# Designing a minibinder against TusB

The target is the archaeal sulfurtransferase complex subunit TusB.

Target sequence: MKTILFLNKLDPQAISLAEALREKGEEVDAVLIQDAVYLALRGGRYSADVERAVENGVRFYLLENDVEKRGIRHKLTADPELVDYDALVELLLREDRRVLNL

Starting binder sequence: MEIILSHGDRTYKMVLPRLNKDELVFEIYRPNGEVWKRFVLSLGSDDGEEEDPEAYMERVQDAMRLFMKMFKRLVEIVEEEAAAQ

Co-folded model of the target and the binder:
């Protein structure tokens, strides 16, 4: 199973879900927009959790526009992939992935 | 309101984003009526904080921008599938 976790709120439970899906052998892409990009803030409350999730195979995609608007582009942990709107839409509309909303 | 995207026998139905309890819900349906993709974007504040009208409107604007980009991409997908026949 290939799963996208899509969220626009700062919700750390998404990290726990992503790791649980990885334990079941799923491919997991965590796609963060709006305030959810703060999950990856280096030194932030959830940075250790994000780092652990990346070690467990979760891939993080953050909307570049939201990262830039919040001034945190150079403050992100775990080297997440930054995507523009066109790349985000391409990712979200892939046939082979289900989208879970949190 | 619904937008029907079709070319030949290929049809997808997009439902314009609808407001549901401080959430914008956007759905795309396959020709057989099954939901293909569903996206939910929260507009409300976490933790019961006061709603800032400017922040609320920015979240709406960002969501509508995403919807318009999805619509444009879906039109391209329908055209590509038709051309592949």
């Amino acid at each position: 199973m290939k799963t996208i976790l899509f969220l626009n709120k700062l919700d750390p439970q998404a990290i726990s879900l992503a790791e649980a899906l990885r334990e079941k052998g799923e491919e997991v892409d965590a796609v963060l927009i709006q305030d959810a990009v703060y999950l990856a803030l280096r030194g932030g409350r959830y940075s250790a959790d994000v780092e652990r999730a990346v070690e467990n195979g979760v891939r993080f995609y953050l909307l570049e526009n939201d990262v830039e608007k919040r001034g945190i582009r150079h403050k992100l942990t775990a080297d997440p992939e930054l995507v523009d709107y066109d790349a985000l839409v391409e990712l979200l509309l892939r046939e082979d992935r289900r989208v879970l909303n949190l | 309101m619904e937008i029907i995207l079709s070319h030949g026998d290929r049809t997808y139905k997009m439902v314009l984003p609808r407001l549901n309890k401080d959430e914008l819900v956007f759905e795309i349906y396959r020709p057989n009526g099954e939901v293909w993709k569903r996206f939910v974007l929260s507009l409300g504040s976490d933790d019961g904080e006061e709603e800032d009208p400017e922040a609320y409107m920015e979240r709406v604007q960002d969501a509508m921008r995403l919807f318009m980009k999805m619509f444009k991409r879906l039109v391209e997908i329908v055209e590509e599938e038709a051309a592949a026949q």

All structures and effects on binding described here are computed predictions, not laboratory measurements.

## 1. Position 70

The binder's helical Met70 rests against target Val89 and Leu92. What happens on mutating methionine 70 to leucine?

Result: The variant ranks better and becomes the template, the design on which further mutations are made. Leu70 keeps both contacts and adds target Leu93, though binder Leu66 leaves target Leu88. Branched leucine may fit this hydrophobic patch more snugly.

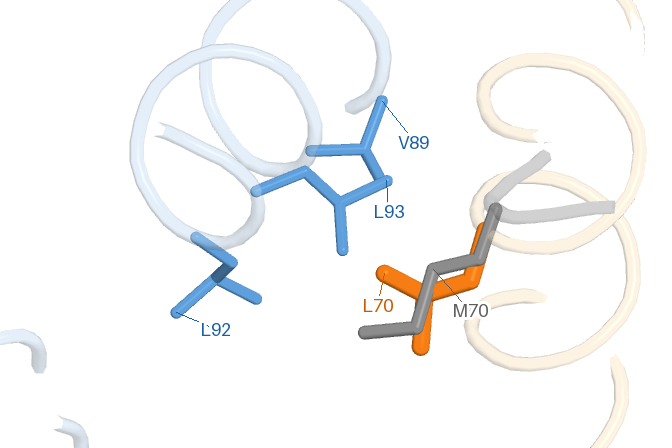
Methionine 70 to leucine, with the old side chain gray, the new one orange, and target Val89, Leu92 and Leu93 blue. Dashes in these pictures mark polar contacts in a single prediction; the text follows the consensus of the predictions, so the two can differ.

## 2. Position 46

Asp46, in a binder loop, forms a salt bridge with target Lys9. What does aspartate 46 to serine do?

Result: Predicted affinity hardly moves, and the template stays. Ser46 only grazes target Lys9 and Leu10, suggesting that the bridge contributes little.

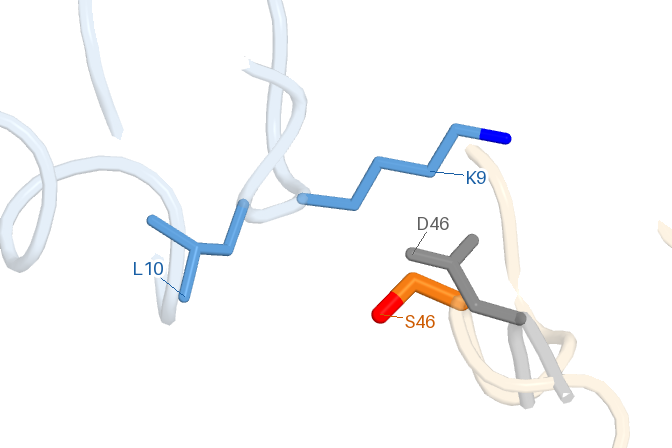
Aspartate 46 to serine, beside target Lys9 and Leu10.

## 3. Positions 38 and 59

Binder Arg38, on a strand, makes a backbone hydrogen bond to target Asn101, while helical Arg59 packs against and hydrogen-bonds to target Gln34. How do arginine 38 to valine and arginine 59 to leucine fare together?

Result: The variant ranks about level and is set aside. Val38 keeps the backbone bond, which needs no particular side chain. Leu59 still meets Gln34 without the hydrogen bond, and binder Leu70 loses target Leu92.

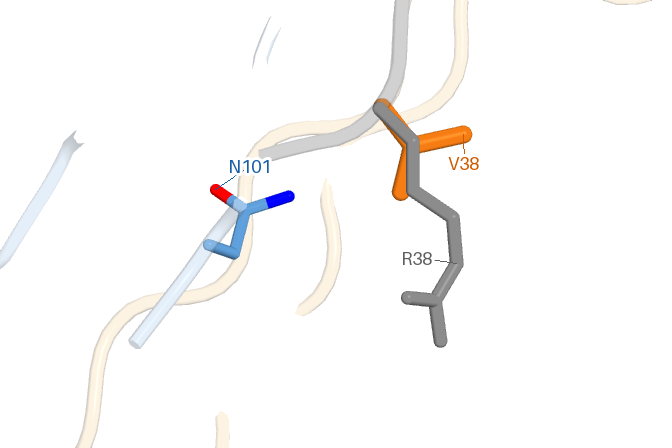
Arginine 38 to valine, with target Asn101.

## 4. Position 58

Glu58 on the binder helix pairs with target Lys69. What follows from reversing its charge, glutamate 58 to arginine?

Result: The design is predicted to bind about as well, so the template stands. Arg58 finds no lasting partner, which implies that this salt bridge is dispensable.

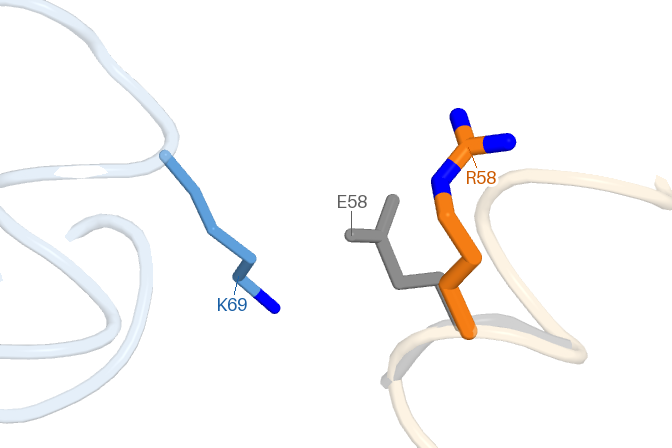
Glutamate 58 to arginine, with target Lys69.

## 5. Positions 41 and 42

On the binder strand, Leu41 contacts target Phe6 and Asn8, and Ser42 makes a backbone hydrogen bond to that asparagine. What about leucine 41 to isoleucine with serine 42 to proline?

Result: The modelled interface deteriorates sharply, and both are dropped. Ile41 retains only Phe6, while Pro42 touches target Asn8 and Lys9 without the bond. Binder Val40 gains a backbone bond to Asn8, but the strand loses contacts with target Val99 and Asn101. Proline lacks an amide hydrogen and plausibly disrupts strand pairing, though isoleucine may share the blame.

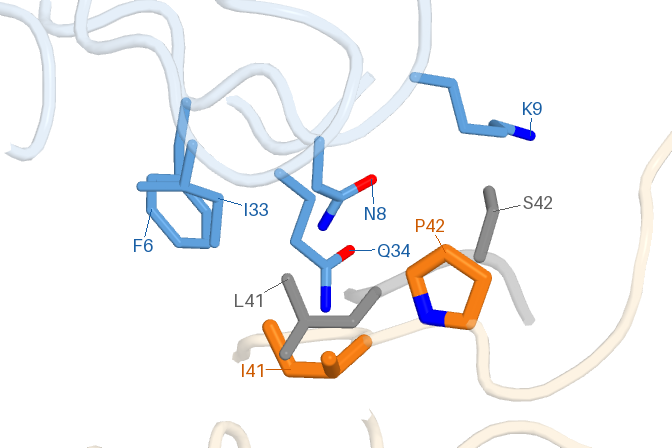
Leucine 41 to isoleucine and serine 42 to proline, near target Phe6, Asn8 and Lys9.

## 6. Positions 30 and 69

Binder loop residue Arg30 pairs with target Glu95. The binder's helical Lys69 lies against target Tyr85 and pairs with Asp86. What comes of arginine 30 to asparagine plus lysine 69 to tyrosine?

Result: Predicted affinity increases, and both enter the template. Asn30 has no stable target contact, while Tyr69 covers target Tyr85, Asp86 and Val89. Binder Lys72 takes over the Asp86 salt bridge, and binder Leu70 loses target Leu92. Broader packing and the replacement bridge may explain the gain, but neither mutation is tested alone.

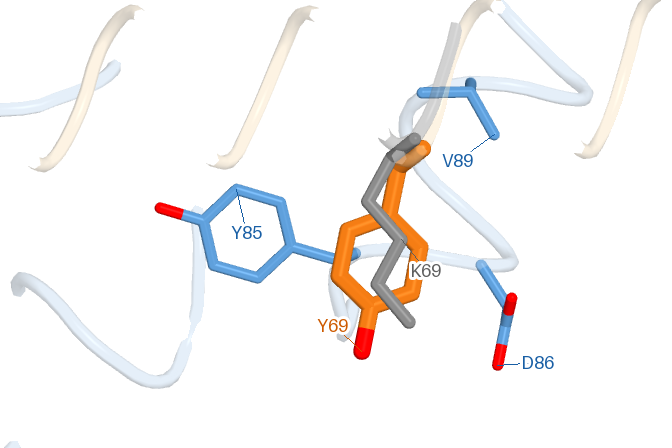
Lysine 69 to tyrosine, facing target Tyr85, Asp86 and Val89.

## 7. Positions 37 and 73

Lys37 on the binder strand hydrogen-bonds to the backbone of target Leu92, Arg94 and Arg97 and touches Leu93. Arg73 on the binder helix lies across target Val89, Glu90 and Leu93. How does lysine 37 to tryptophan with arginine 73 to asparagine compare?

Result: This variant ranks far worse and is discarded. Trp37 meets target Leu92, Leu93 and Val99 without those bonds, and Asn73 reaches only Val89. Neighboring strand residues lose contacts with target Val99 and Asn101. Tryptophan probably cannot replace lysine's amino group among backbone carbonyls, although the shorter Asn73 may also matter.

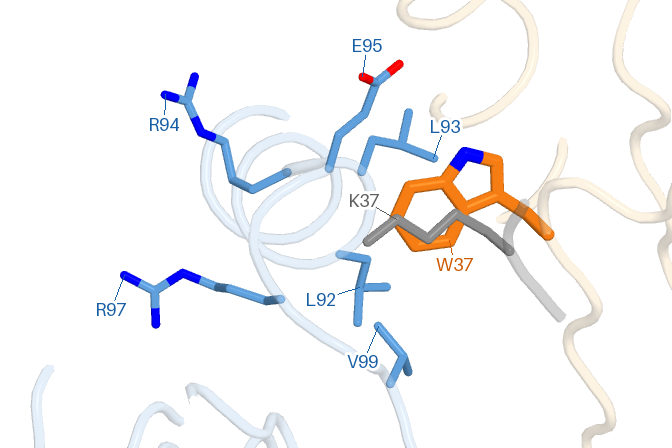
Lysine 37 to tryptophan, near target Leu92, Leu93, Arg94, Arg97 and Val99.

## 8. Positions 66 and 77

Along the binder helix, Leu66 touches target Tyr85, and Ile77 touches target Leu93. What is the effect of leucine 66 to glycine with isoleucine 77 to leucine?

Result: Predicted affinity decreases steeply, so neither is kept. Leu77 preserves its contact, but Gly66 merely brushes target Tyr85 and Val89. New contacts elsewhere with target Lys9 and Gln34 do not compensate. Glycine is the likelier cause, since it removes packing and tends to destabilize helices.

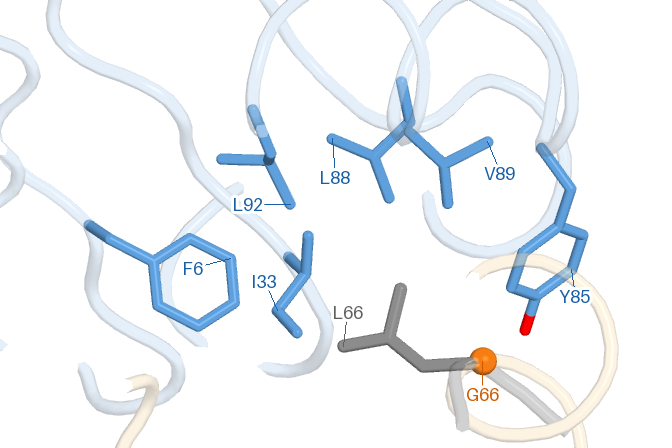
Leucine 66 to glycine, opposite target Tyr85, Leu88 and Val89.

## 9. Position 69

Binder Tyr69 spans target Tyr85, Asp86 and Val89. Where does tyrosine 69 to leucine rank?

Result: It ranks worse, and tyrosine stays. Leu69 contacts only Tyr85, and binder Lys72 loses its bridge to Asp86, though binder Leu70 regains target Leu92. Losing the Val89 contact or the bridge may account for the decline.

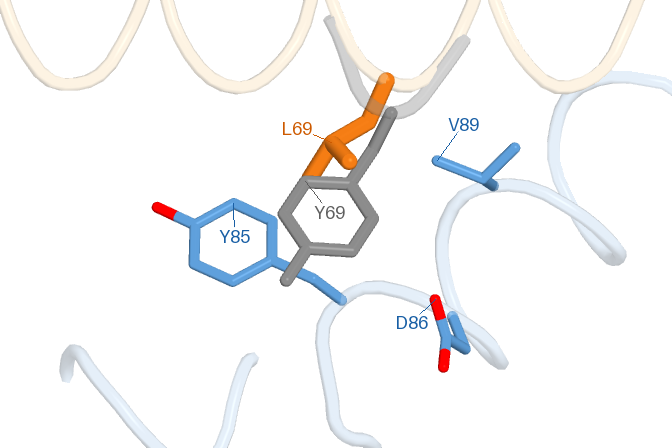
Tyrosine 69 to leucine, with target Tyr85, Asp86 and Val89.

## 10. Positions 11 and 59

Binder Thr11, on another strand, has no consistent target contact, and helical Arg59 now just skims target Gln34. What do threonine 11 to serine and arginine 59 to lysine bring?

Result: The pair is expected to help and joins the template. Ser11 likewise lacks a partner, and Lys59 lightly touches target Gln34 and Asp35. These contacts do not explain the gain.

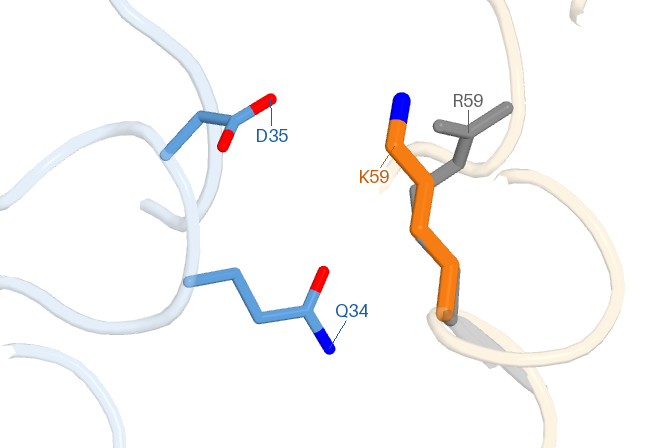
Arginine 59 to lysine, near target Gln34 and Asp35.

## 11. Positions 58 and 66

Binder Glu58 pairs with target Lys69, and binder Leu66 meets target Tyr85. What happens with glutamate 58 to serine and leucine 66 to phenylalanine?

Result: Predicted binding is much the same, and neither is adopted. Phe66 reaches target Phe6, Leu88, Val89 and Leu92, while Ser58 gives up the salt bridge. There seems to be room for a ring, but no net reward in this combination.

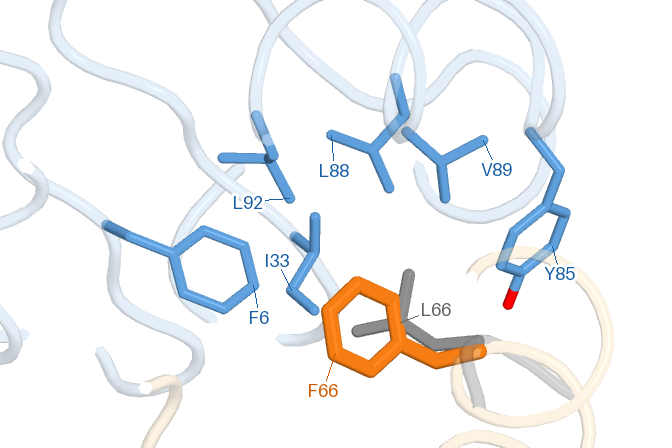
Leucine 66 to phenylalanine, among target Phe6, Tyr85, Leu88, Val89 and Leu92.

## 12. Position 69

Binder Tyr69 still lies over target Tyr85, Asp86 and Val89. What does tyrosine 69 to alanine do?

Result: The ranking barely shifts, and the template keeps tyrosine. Ala69 touches both Tyr85 and Val89. Elsewhere, binder Asp46 pairs with target Lys9, and binder Leu66 loses Tyr85. The ring therefore appears unnecessary, and retaining Val89 may be what separates alanine from leucine.

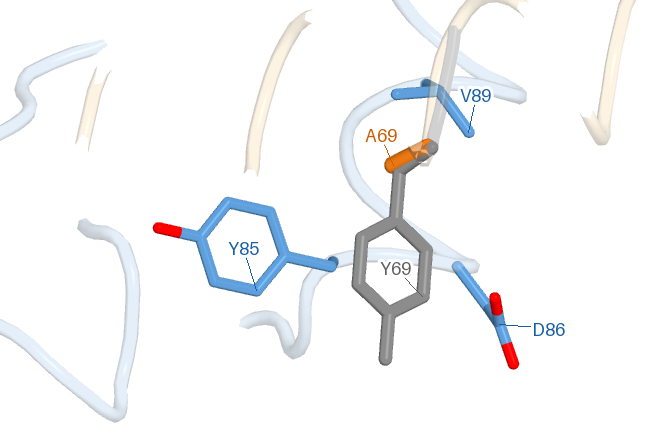
Tyrosine 69 to alanine, beside target Tyr85, Asp86 and Val89.

## 13. Position 36

Trp36 on the binder strand leans on target Leu93. How does tryptophan 36 to phenylalanine fare?

Result: It is expected neither to help nor to hurt, and is not retained. Phe36 holds Leu93 and adds target Glu95, so a smaller ring apparently suffices.

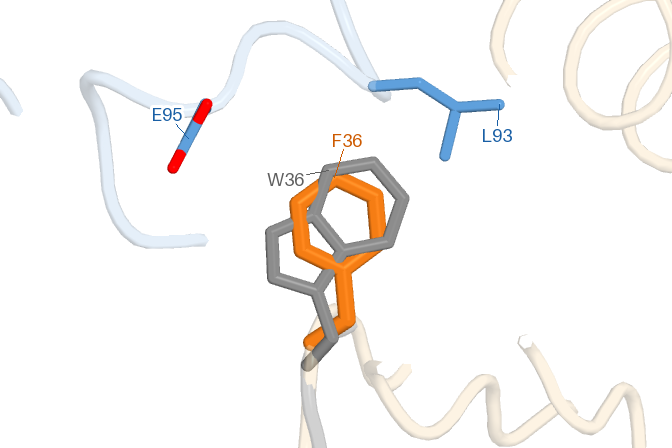
Tryptophan 36 to phenylalanine, with target Leu93 and Glu95.

## 14. Positions 38 and 69

Binder Arg38 has its backbone bond to target Asn101, and binder Tyr69 contacts target Tyr85, Asp86 and Val89. What about arginine 38 to methionine with tyrosine 69 to phenylalanine?

Result: Predicted affinity holds steady, leaving the template unchanged. Those contacts all persist, although binder Lys37 loses its bond to target Leu92. The tyrosine hydroxyl seems to add little.

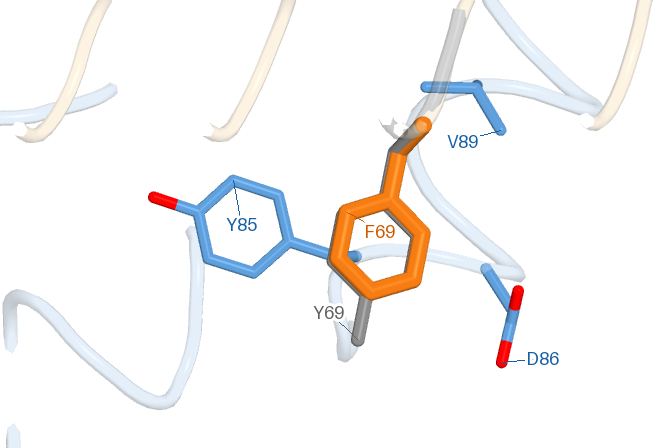
Tyrosine 69 to phenylalanine, facing target Tyr85, Asp86 and Val89.

## 15. Position 38

With binder Arg38 hydrogen-bonded to target Asn101, what follows from arginine 38 to glutamine alone?

Result: The variant ranks alongside the template, which stays. The bond survives, as with valine and methionine, consistent with the backbone doing the work here.

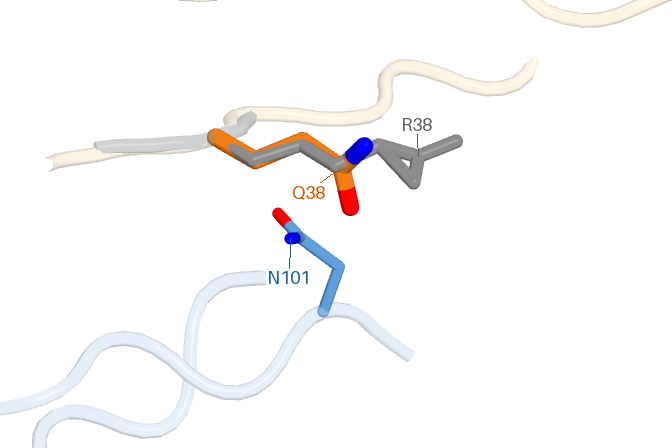
Arginine 38 to glutamine, beside target Asn101.

## 16. Position 46

In this template, binder Asp46 only brushes target Lys9 and Leu10. What does aspartate 46 to lysine change?

Result: Very little changes in predicted binding, and aspartate remains. Lys46 makes no persistent contact, again suggesting that this loop position is peripheral.

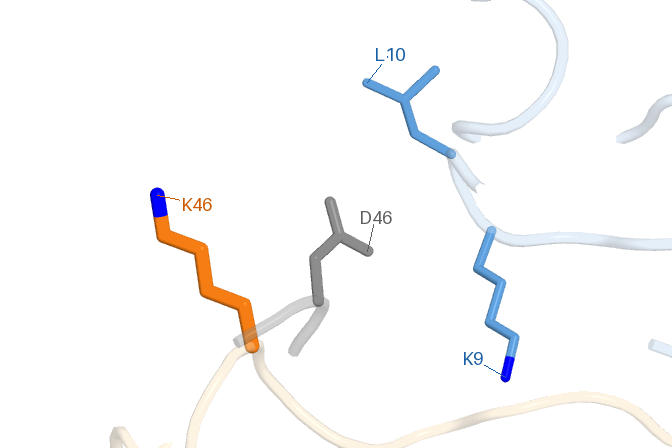
Aspartate 46 to lysine, with target Lys9 and Leu10.

## 17. Position 41

Leu41 on the binder strand sits against target Phe6 and Asn8. How does leucine 41 to methionine compare?

Result: The two rank about equally, so leucine stays. Met41 keeps both contacts and adds target Ile33, while binder Leu66 and Leu70 gain target Phe6 and Leu92, respectively. Leucine probably supplies enough hydrophobic packing already.

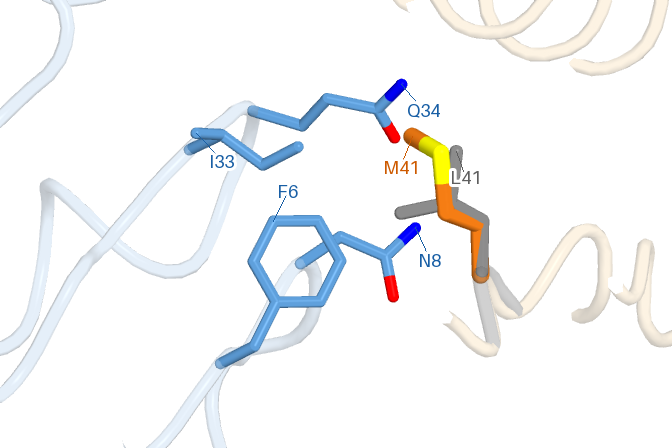
Leucine 41 to methionine, near target Phe6, Asn8 and Ile33.

## 18. Positions 58 and 65

On the binder helix, Glu58 pairs with target Lys69, and Arg65 rests on target Tyr85. What comes of glutamate 58 to arginine with arginine 65 to lysine?

Result: The modelled interface is about as good, and neither is carried forward. Arg58 again loses the bridge, while Lys65 keeps Tyr85, presumably because either long side chain can lie against the ring.

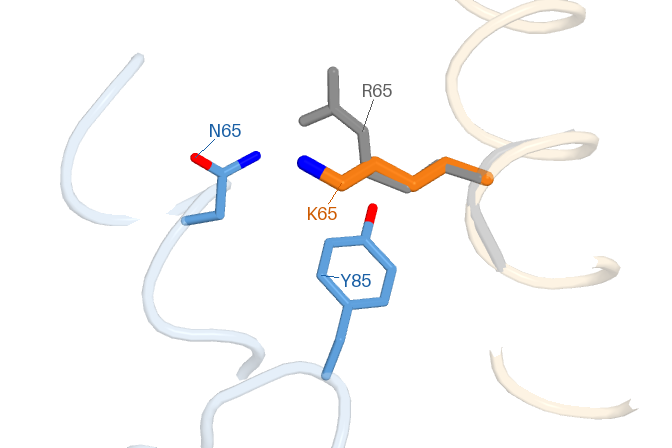
Arginine 65 to lysine, with target Asn65 and Tyr85.

## What TusB wants from a binder

The best design is variant 10, which ranks far better than the start and has a confidently predicted interface. It carries threonine 11 to serine, arginine 30 to asparagine, arginine 59 to lysine, lysine 69 to tyrosine and methionine 70 to leucine.

Final binder sequence: MEIILSHGDRSYKMVLPRLNKDELVFEIYNPNGEVWKRFVLSLGSDDGEEEDPEAYMEKVQDAMRLFMYLFKRLVEIVEEEAAAQ

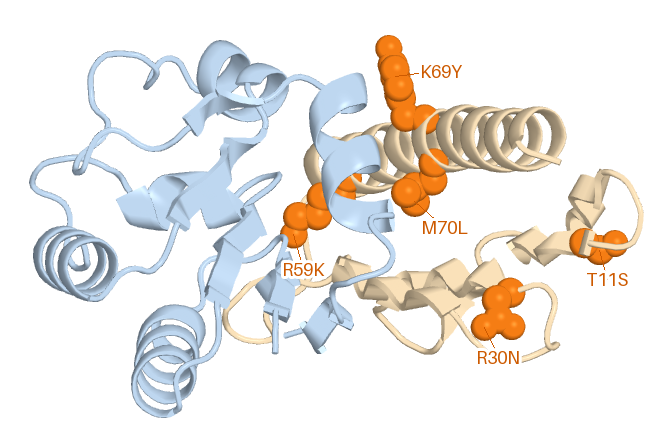
The final complex, with the target pale blue, the binder pale orange, and side chains that differ from the start as orange spheres.

The predictions favor a binder strand with backbone hydrogen bonds from positions 38 and 40 to target Asn101, and from 42 to target Asn8. Aromatic residues at binder 36 and 39, with leucine or methionine at 41, cover target Phe6, Leu92, Leu93 and Val99. Binder Lys37 supplies hydrogen bonds to the target backbone.

On the binder helix, they favor leucine at 70 against target Val89 and Leu93, a sizable hydrophobic residue at 66, and a long side chain such as arginine at 73. Binder position 69 does best when touching both target Tyr85 and Val89, as tyrosine, phenylalanine and alanine do. The side chains at binder 38, 46 and 58 appear to matter little.

The predictions argue against leucine at binder 69. They also warn against proline at 42, glycine at 66, and tryptophan at 37 with asparagine at 73, though each of these warnings rests on a double mutation.